# Fitting a minibinder helix to a bacterial DUF6892 domain

A tryptophan lies in a surface loop of the target, a bacterial DUF6892 domain-containing protein, where it offers a partner both nonpolar contact and backbone hydrogen bonding. Around it are a methionine, other aromatic rings and a scattering of acidic side chains.

Target sequence: MKGEKIEFTDFNFKLAIIEELMYIKELIQPKFDIFEFVDSYKEREIDVEKEGYKAIPEAIEYFKELKIDKKFATEITQIYQDGGNDIYMNITPYWDGEDDSFNIEVYDDIKHFPNLKKMTLFSNDPKVYENLKLQGIDAVPL

Starting minibinder of 63 residues: MIIEIVFEGIRVTLERTDSGRIEVIDVDESADEDELSEAFLDLSPPDRLMAIRLTRKVVRRSQ

In silico complex, binder last:
């Protein structure tokens, strides 16, 4: 059905999918750029130089509200979490990688992605990797 | 502003735009040893971090 959207359980899982679809494959438009967004944003002044050390709330809101069409689900063959991913640069530009703010907590969203075969993740929890491997996914830590 | 980093056999060229974004503009194989260009050394600490994060990601994902 055209226009049906993927319903995500885990927001950080959704962010990892946005990296693949918006930034790597460029399949969903427009490509969100926090530096351009702040220049055009009228409800308040967002100062990236001061605020970029934490998640910028307006970027979080943008990605929470973003709807991803189910037709893109088959395009996902991997999830690759890396501190250098554009998705994280557009939320917390000066993120130092020293916290768990982007860790995926719940992996139920895998059910939406029939071609997902490989996952590289921030998680340090061995049980995450054991469970994912039982599901047939090649899951390794970054 | 154009920044070059050679890391693990890959030359990554980045640009700092007028808006403050750093983005990868070229990636090529290199026989050179790891190297940080003079322009990288002139970046502020947060910009250096952004450049390093992008470079590591590009190299690691290509592996």
């Amino acid at each position: 059905m055209k226009g049906e959207k993927i319903e995500f359980t885990d927001f950080n899982f959704k962010l990892a999918i946005i990296e693949e679809l918006m930034y790597i494959k460029e399949l969903i438009q427009p490509k969100f750029d926090i530096f351009e967004f702040v220049d055009s944003y009228k409800e308040r002044e967002i100062d990236v130089e001061k605020e970029g050390y934490k998640a910028i709330p307006e970027a979080i809101e943008y990605f929470k509200e973003l709807k991803i069409d189910k037709k893109f689900a088959t395009e996902i063959t991997q999830i690759y979490q890396d501190g250098g991913n554009d998705i994280y640069m557009n939320i917390t530009p000066y993120w130092d990688g020293e916290d768990d703010s982007f860790n995926i907590e719940v992996y139920d969203d895998i059910k939406h992605f029939p071609n997902l075969k490989k996952m590289t993740l921030f998680s340090n929890d061995p049980k995450v990797y054991e469970n994912l491997k039982l599901q047939g996914i090649d899951a390794v830590p970054l | 502003m154009i920044i070059e980093i050679v890391f693990e056999g890959i030359r990554v060229t980045l640009e700092r735009t007028d808006s403050g974004r750093i983005e990868v503009i070229d990636v090529d194989e290199s026989a050179d040893e790891d190297e940080l260009s003079e322009a990288f050394l002139d970046l502020s600490p947060p910009d250096r971090l952004m450049a390093i994060r992008l470079t590591r990601k590009v190299v690691r994902r290509s592996q």

All structures and outcomes described here were computed by structure prediction, and none has been tested by experiment.

The starting binder met the target mainly through its second helix. Binder R53 reached the tryptophan, target W95, while binder M50 lay against target F35, M89 and Y94. Each trial changed the best design so far, called the incumbent.

## Trial 1: R48Q

Binder R48, on the second helix, had no lasting contact with the target. With glutamine there, the design was predicted to bind better and became the incumbent. Q48 also stayed clear of the target, so the contacts did not explain the gain.

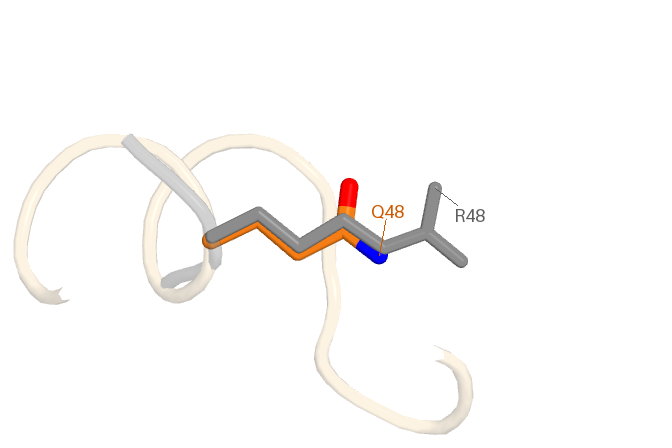
R48Q, with the old side chain gray and the new one orange; target residues, blue in the close-ups, are too distant to appear here. Only one of the repeated predictions is pictured each time, with dashes for its possible hydrogen bonds; a bond that most other predictions lack is treated as absent in the text.

## Trial 2: R61Y

Near the end of that helix, binder R61 formed a salt bridge with target E20, rested against I24 and Y80, and made a backbone hydrogen bond to Y80. Tyrosine left predicted binding about the same, and the incumbent stayed. Y61 still lay against Y80 and hydrogen-bonded to target Q78, which may have offset the lost interactions.

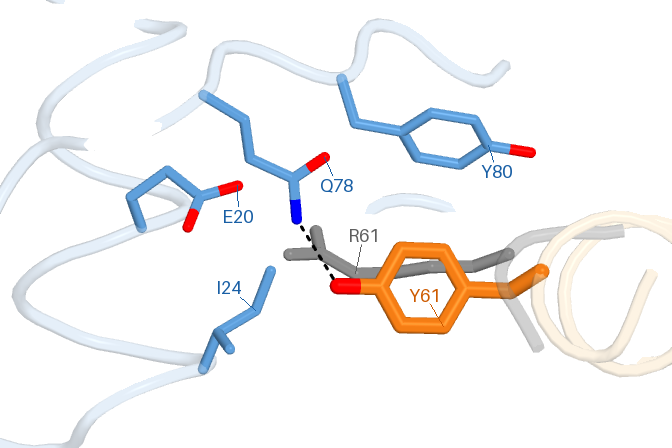
R61Y among target E20, I24, Q78 and Y80.

## Trial 3: R21I and L54Y

Binder R21, on the third strand, paired with target D33 and touched F35, while L54 on the helix met target M89. The double change gave a poorer predicted binder and was dropped. I21 touched target D33 and E36, and Y54 kept M89 while adding a hydrogen bond to target D86. A nonpolar group beside carboxylates may have been costly, or the tyrosine too bulky.

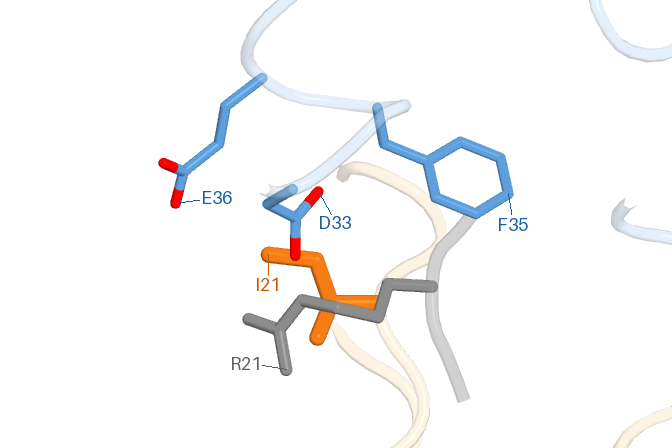
R21I beside target D33, F35 and E36.

## Trial 4: R21L and P46K

Leucine replaced the same strand arginine, and lysine replaced binder P46, which sat against target Y94 at the start of the helix. The calculation strongly disfavored the pair. No reliable binding arrangement emerged, so neither change could be singled out.

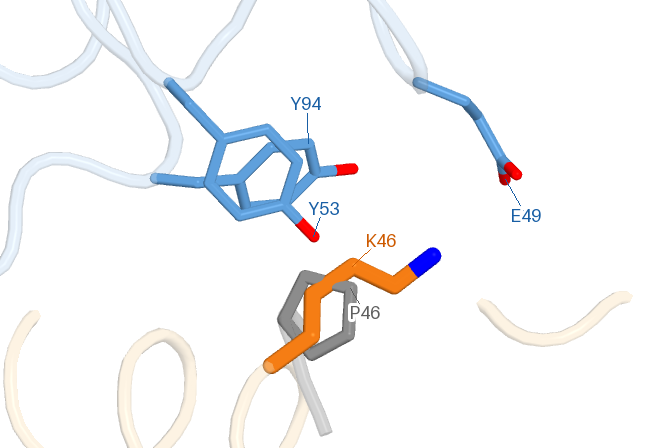
P46K near target E49, Y53 and Y94.

## Trial 5: R53A and R61W

Binder R53 hydrogen-bonded to the backbone of target G83, P93 and W95 and lay along M89 and W95. It became alanine, while R61, the partner of target E20, I24 and Y80, became tryptophan. This variant was predicted to bind far more weakly, and its placement was uncertain. Alanine cannot replace the hydrogen bonds of a guanidinium group, a plausible cause, although the tryptophan may have contributed.

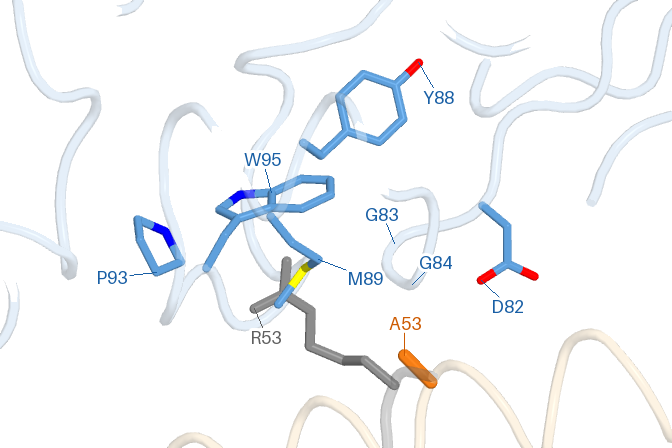
R53A with target G83, M89, P93, W95 and their neighbors.

## Trial 6: S19M and D47M

Methionine replaced both binder S19, a loop residue that grazed target F35 and D39, and binder D47, which brushed target Y94 from the helix. The design was predicted to bind worse. M19 settled against target F35, E36 and D39, while M47 remained marginal. The added contact may have been unhelpful because it brought a nonpolar chain beside acids that prefer water.

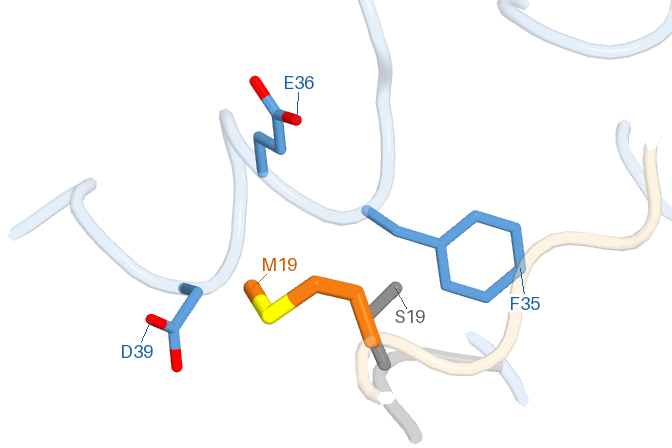
S19M beside target F35, E36 and D39.

## Trial 7: K57R

Binder K57 formed a salt bridge with target E19, hydrogen-bonded to N85 and fitted against Y80, D82 and G84. Arginine at this helix position made a much poorer predicted binder, with no dependable position on the target. Since the charge was preserved, shape probably mattered: a niche suited to lysine's compact ammonium group may not accept a broad, flat guanidinium.

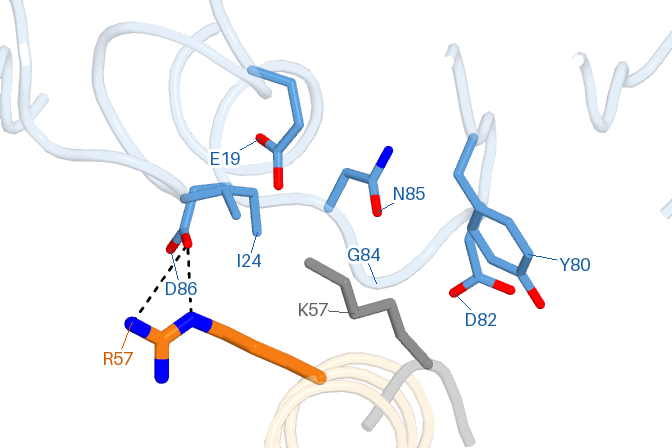
K57R among target residues including E19, Y80, D82, G84 and N85.

## Trial 8: R21S and L54I

Binder R21, still paired with target D33 and touching F35, became serine, and L54, against target M89, became isoleucine. The calculation favored this design, which became the incumbent, carrying R48Q with it.

S21 kept the F35 contact without the salt bridge, and I54 kept M89. Binder S19 now rested on F35, while binder E23 came near the like charge of target D33. The ion pair at position 21 was evidently dispensable. A smaller strand residue or a differently branched chain at 54 may have improved the fit, but neither was tested alone.

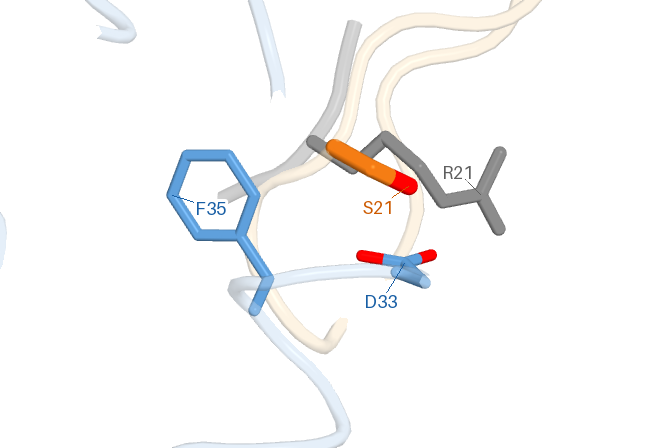
R21S beside target D33 and F35.

## Trial 9: S19A and R53Y

Alanine replaced binder S19 next to target F35, and tyrosine replaced R53 at the target's W95 loop. Predicted binding was far worse, and the complex could not be modelled with confidence. The likelier cause was the tyrosine, whose hydroxyl cannot reproduce arginine's spread of hydrogen bonds.

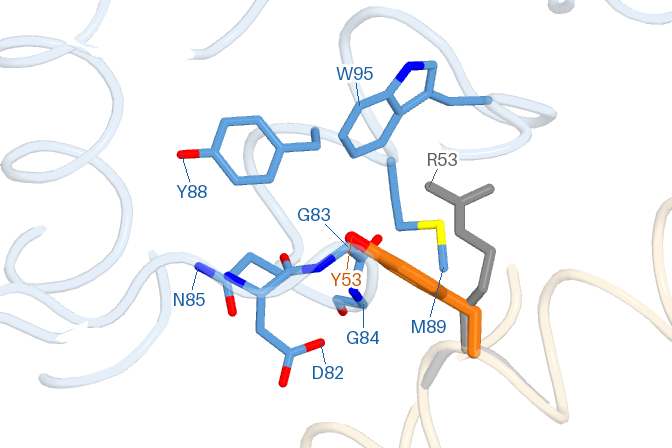
R53Y overlaid on the earlier pose, near target G83, Y88, M89 and W95.

## Trial 10: R61E

This change reversed the charge of binder R61, which contacted target E20, I24 and Y80. The variant was predicted to bind much more weakly. E61 only skimmed Y80, and binder K57 lost its own contact with that ring amid other small shifts. Repulsion from target E20 and poorer cover of Y80 were both plausible reasons.

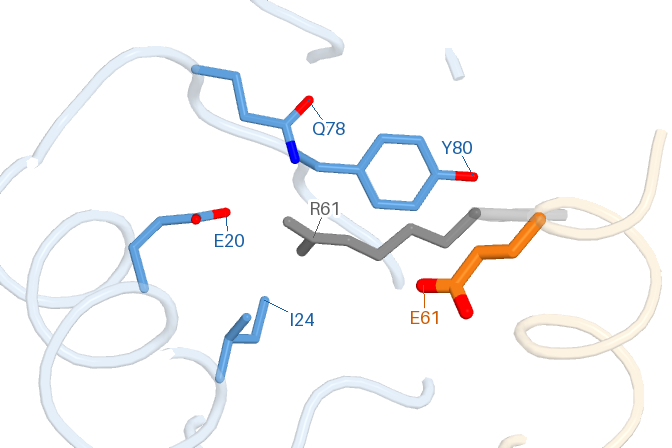
R61E with target E20, I24, Q78 and Y80.

## Trial 11: R53L and R60Q

Binder R53, bonded to the target's loop backbone, became leucine. Two helical turns on, R60, which formed a salt bridge with target D82 and touched L142, became glutamine. The result was heavily disfavored by the calculation and had no trustworthy pose. Removing two positive charges facing an acidic surface, along with R53's hydrogen bonds, probably accounted for it.

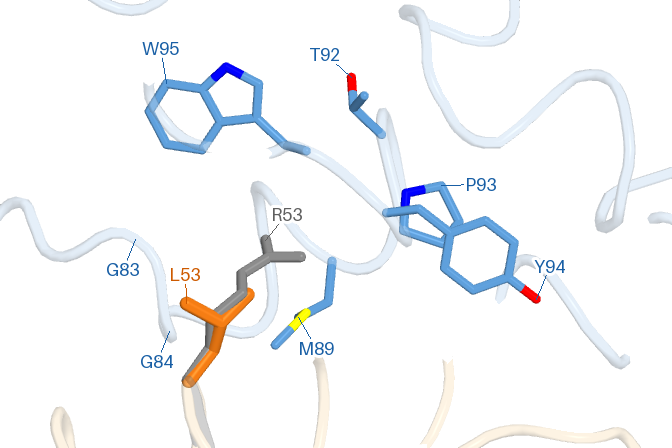
R53L overlaid on the earlier pose, with target G83, M89, T92, P93 and W95.

## Trial 12: S19L and K57E

Leucine took the place of binder S19 against target F35, and glutamate that of K57, the salt-bridge partner of target E19. A far poorer predicted binder resulted, with no well-defined placement. In the incumbent's geometry, E57 would have faced target E19 and D82, suggesting repulsion, though the leucine's share was unknown.

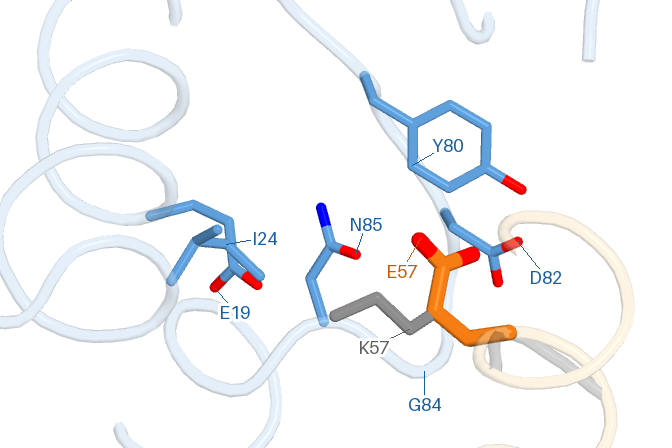
K57E overlaid on the earlier pose, near target E19, Y80, D82 and N85.

## Trial 13: V58A

Binder V58, on the second helix, made no persistent contact with the target. Shortened to alanine, it gave a design predicted to bind far worse. A58 made none either, and binder R61 lost its backbone hydrogen bond to target Y80. That hardly explained so large an effect; valine may have supported the helix within the binder.

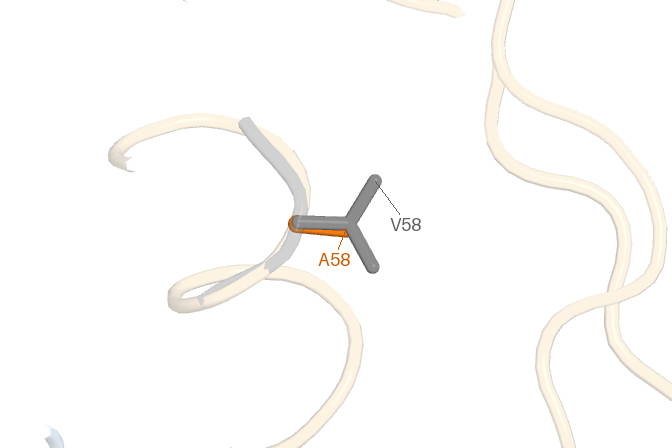
V58A, with no target residue near enough to show.

## Trial 14: D47P

Binder D47, at the fringe of target Y94, became proline directly after P46. The calculation strongly disfavored the change and found no convincing complex. Little contact had been at stake, so the cause may have been conformational, with consecutive prolines restricting the start of the helix.

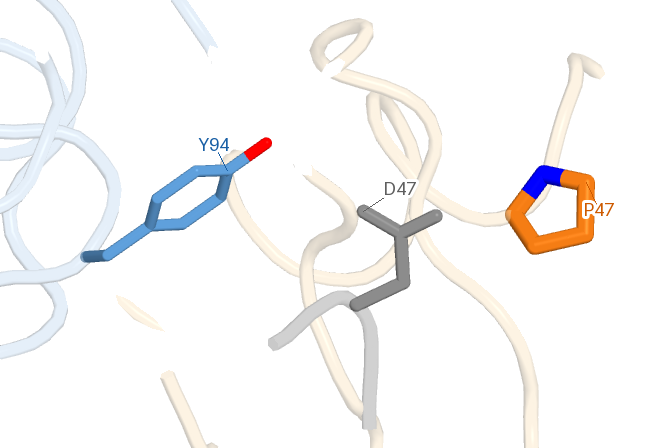
D47P overlaid on the earlier pose, beside target Y94.

## Trial 15: E29P

Proline replaced binder E29, a third-strand residue without a regular target partner. Predicted binding was essentially unchanged, and the incumbent was retained. P29 likewise stayed off the interface, which probably explained the tolerance. Elsewhere, binder K57 gained contact with target N85, and R60 lost contact with target L142.

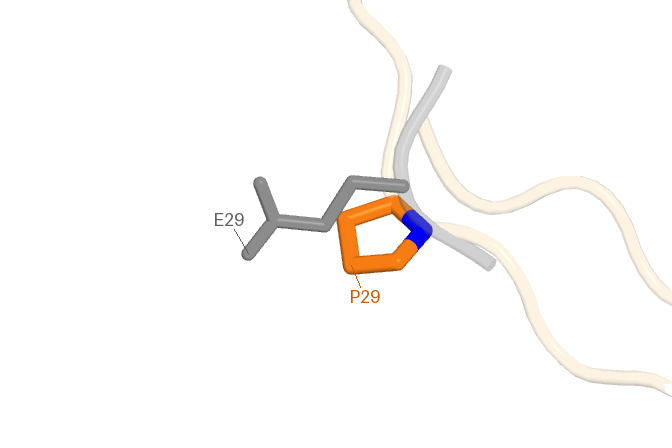
E29P, with no target residue within drawing range.

## Trial 16: R61I

Isoleucine was substituted for binder R61, alongside target E20, I24 and Y80. The design was predicted to bind much more weakly. I61 made only glancing contact with I24, and binder K57 came away from target Y80 and D82. Taken with the tyrosine and glutamate variants, this suggested that lying against Y80 mattered more than positive charge, and that short, branched isoleucine lacked the reach.

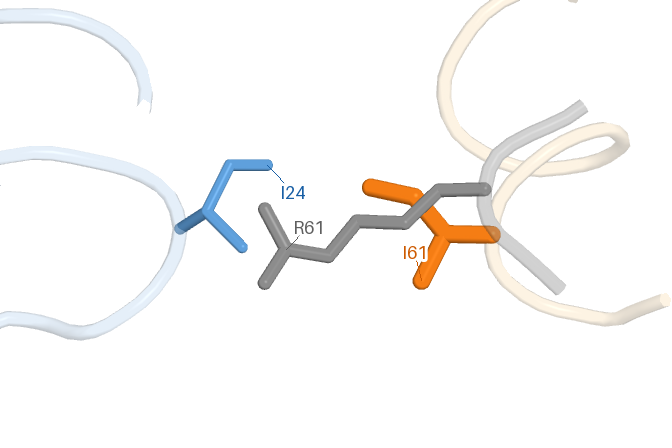
R61I near target I24, with the old binder overlaid on the new pose.

## Trial 17: P46A and R60Y

Binder P46, against target Y94, became alanine, and R60, engaged with target D82 and L142, became tyrosine. Together they made a much poorer predicted binder. A46 preserved the Y94 contact, whereas Y60 merely brushed target Y80, and binder R61 lost its backbone hydrogen bond. The missing D82 salt bridge was the more obvious suspect, although it was not isolated.

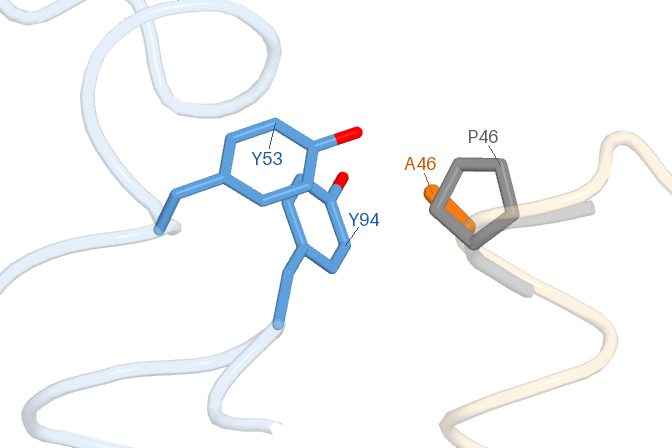
P46A beside target Y53 and Y94.

## Trial 18: R53F and R60E

Phenylalanine replaced binder R53 at the target's W95 loop, and glutamate replaced R60 opposite target D82. This variant was predicted to bind far worse and could not be placed reliably. Either change could have been responsible: a phenyl ring donates no conventional hydrogen bonds, and glutamate would set acid against acid.

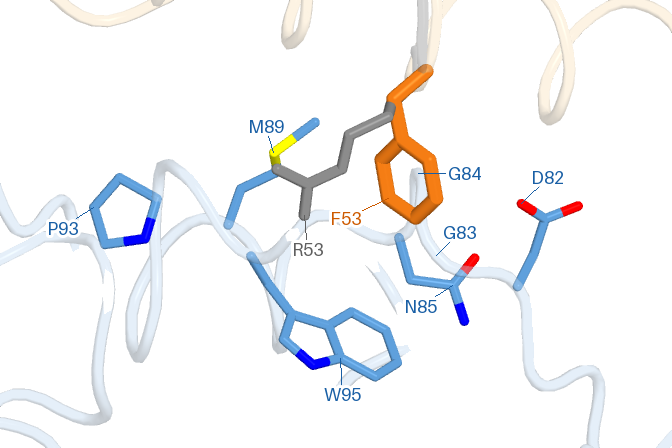
R53F overlaid on the earlier pose, with target G83, M89, P93 and W95.

## Trial 19: P46G and D47P

Binder P46, resting on target Y94, became glycine, and D47, only just in reach of that ring, became proline. The design was predicted to bind more tightly and became the incumbent.

P47 took over the Y94 contact, and G46 made a backbone hydrogen bond to target Y53. Binder L49 gained contact with target Y94 and D96, and binder R53 with target G83. Meanwhile, binder S19 left target F35, K57 left target Y80, and R61 lost its salt bridge with target E20. D47P alone had been strongly disfavored in the same background, so its effect depended on its neighbor. Flexible glycine probably let the backbone accommodate the relocated proline.

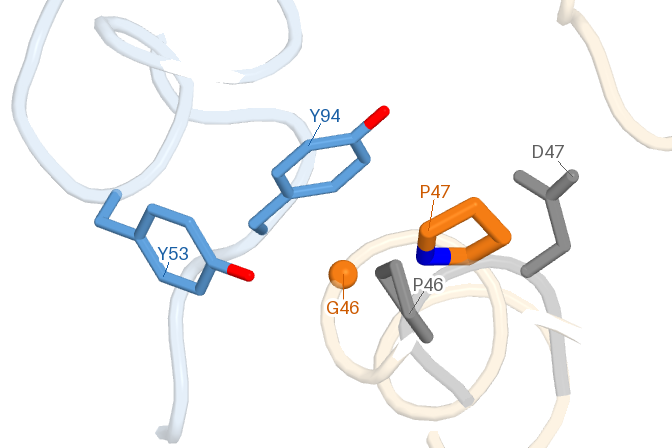
P46G and D47P beside target Y53 and Y94.

## The resulting design

The design from trial 19 was the best overall, carrying R21S, P46G, D47P, R48Q and L54I. It was predicted to bind far better than the start, with a confidently modelled interface.

Final sequence: MIIEIVFEGIRVTLERTDSGSIEVIDVDESADEDELSEAFLDLSPGPQLMAIRITRKVVRRSQ

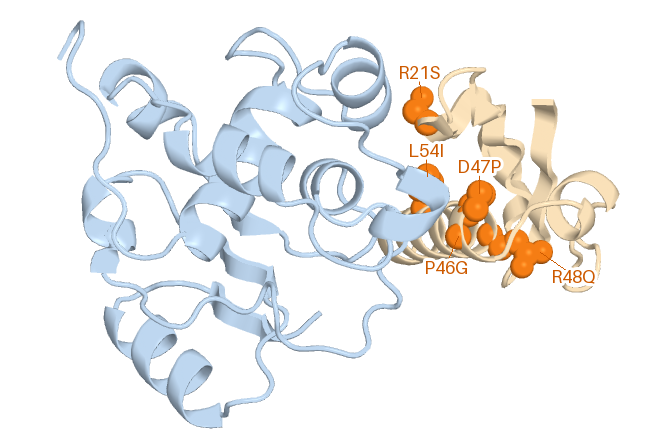
The whole final complex, with the target pale blue, the binder pale orange and side chains that differ from the start as orange spheres.

## What this target wants from a binder

The predictions favored a helix presenting arginine at 53 to the backbone of target G83, T92, P93 and W95, lysine at 57 to target E19 and N85, and arginine at 60 to target D82. Every replacement of these was strongly disfavored, although only position 57 was changed alone. At 61, the calculation preferred a side chain able to lie against target Y80, either arginine or tyrosine.

Nonpolar contacts completed the modelled interface. Binder M50, never varied, met target F35, M89, P93 and Y94, binder L49 lay against target Y94 and D96, and binder I54 rested on target M89. That isoleucine was favored together with serine at 21, and proline at 47 together with glycine at 46.

The predictions argued against acids at 57, 60 or 61, arginine at 57, isoleucine at 61 and adjacent prolines at 46 and 47. They also preferred glutamine to arginine at 48 and valine to alanine at 58, so positions without direct target contact could not be assumed free to change.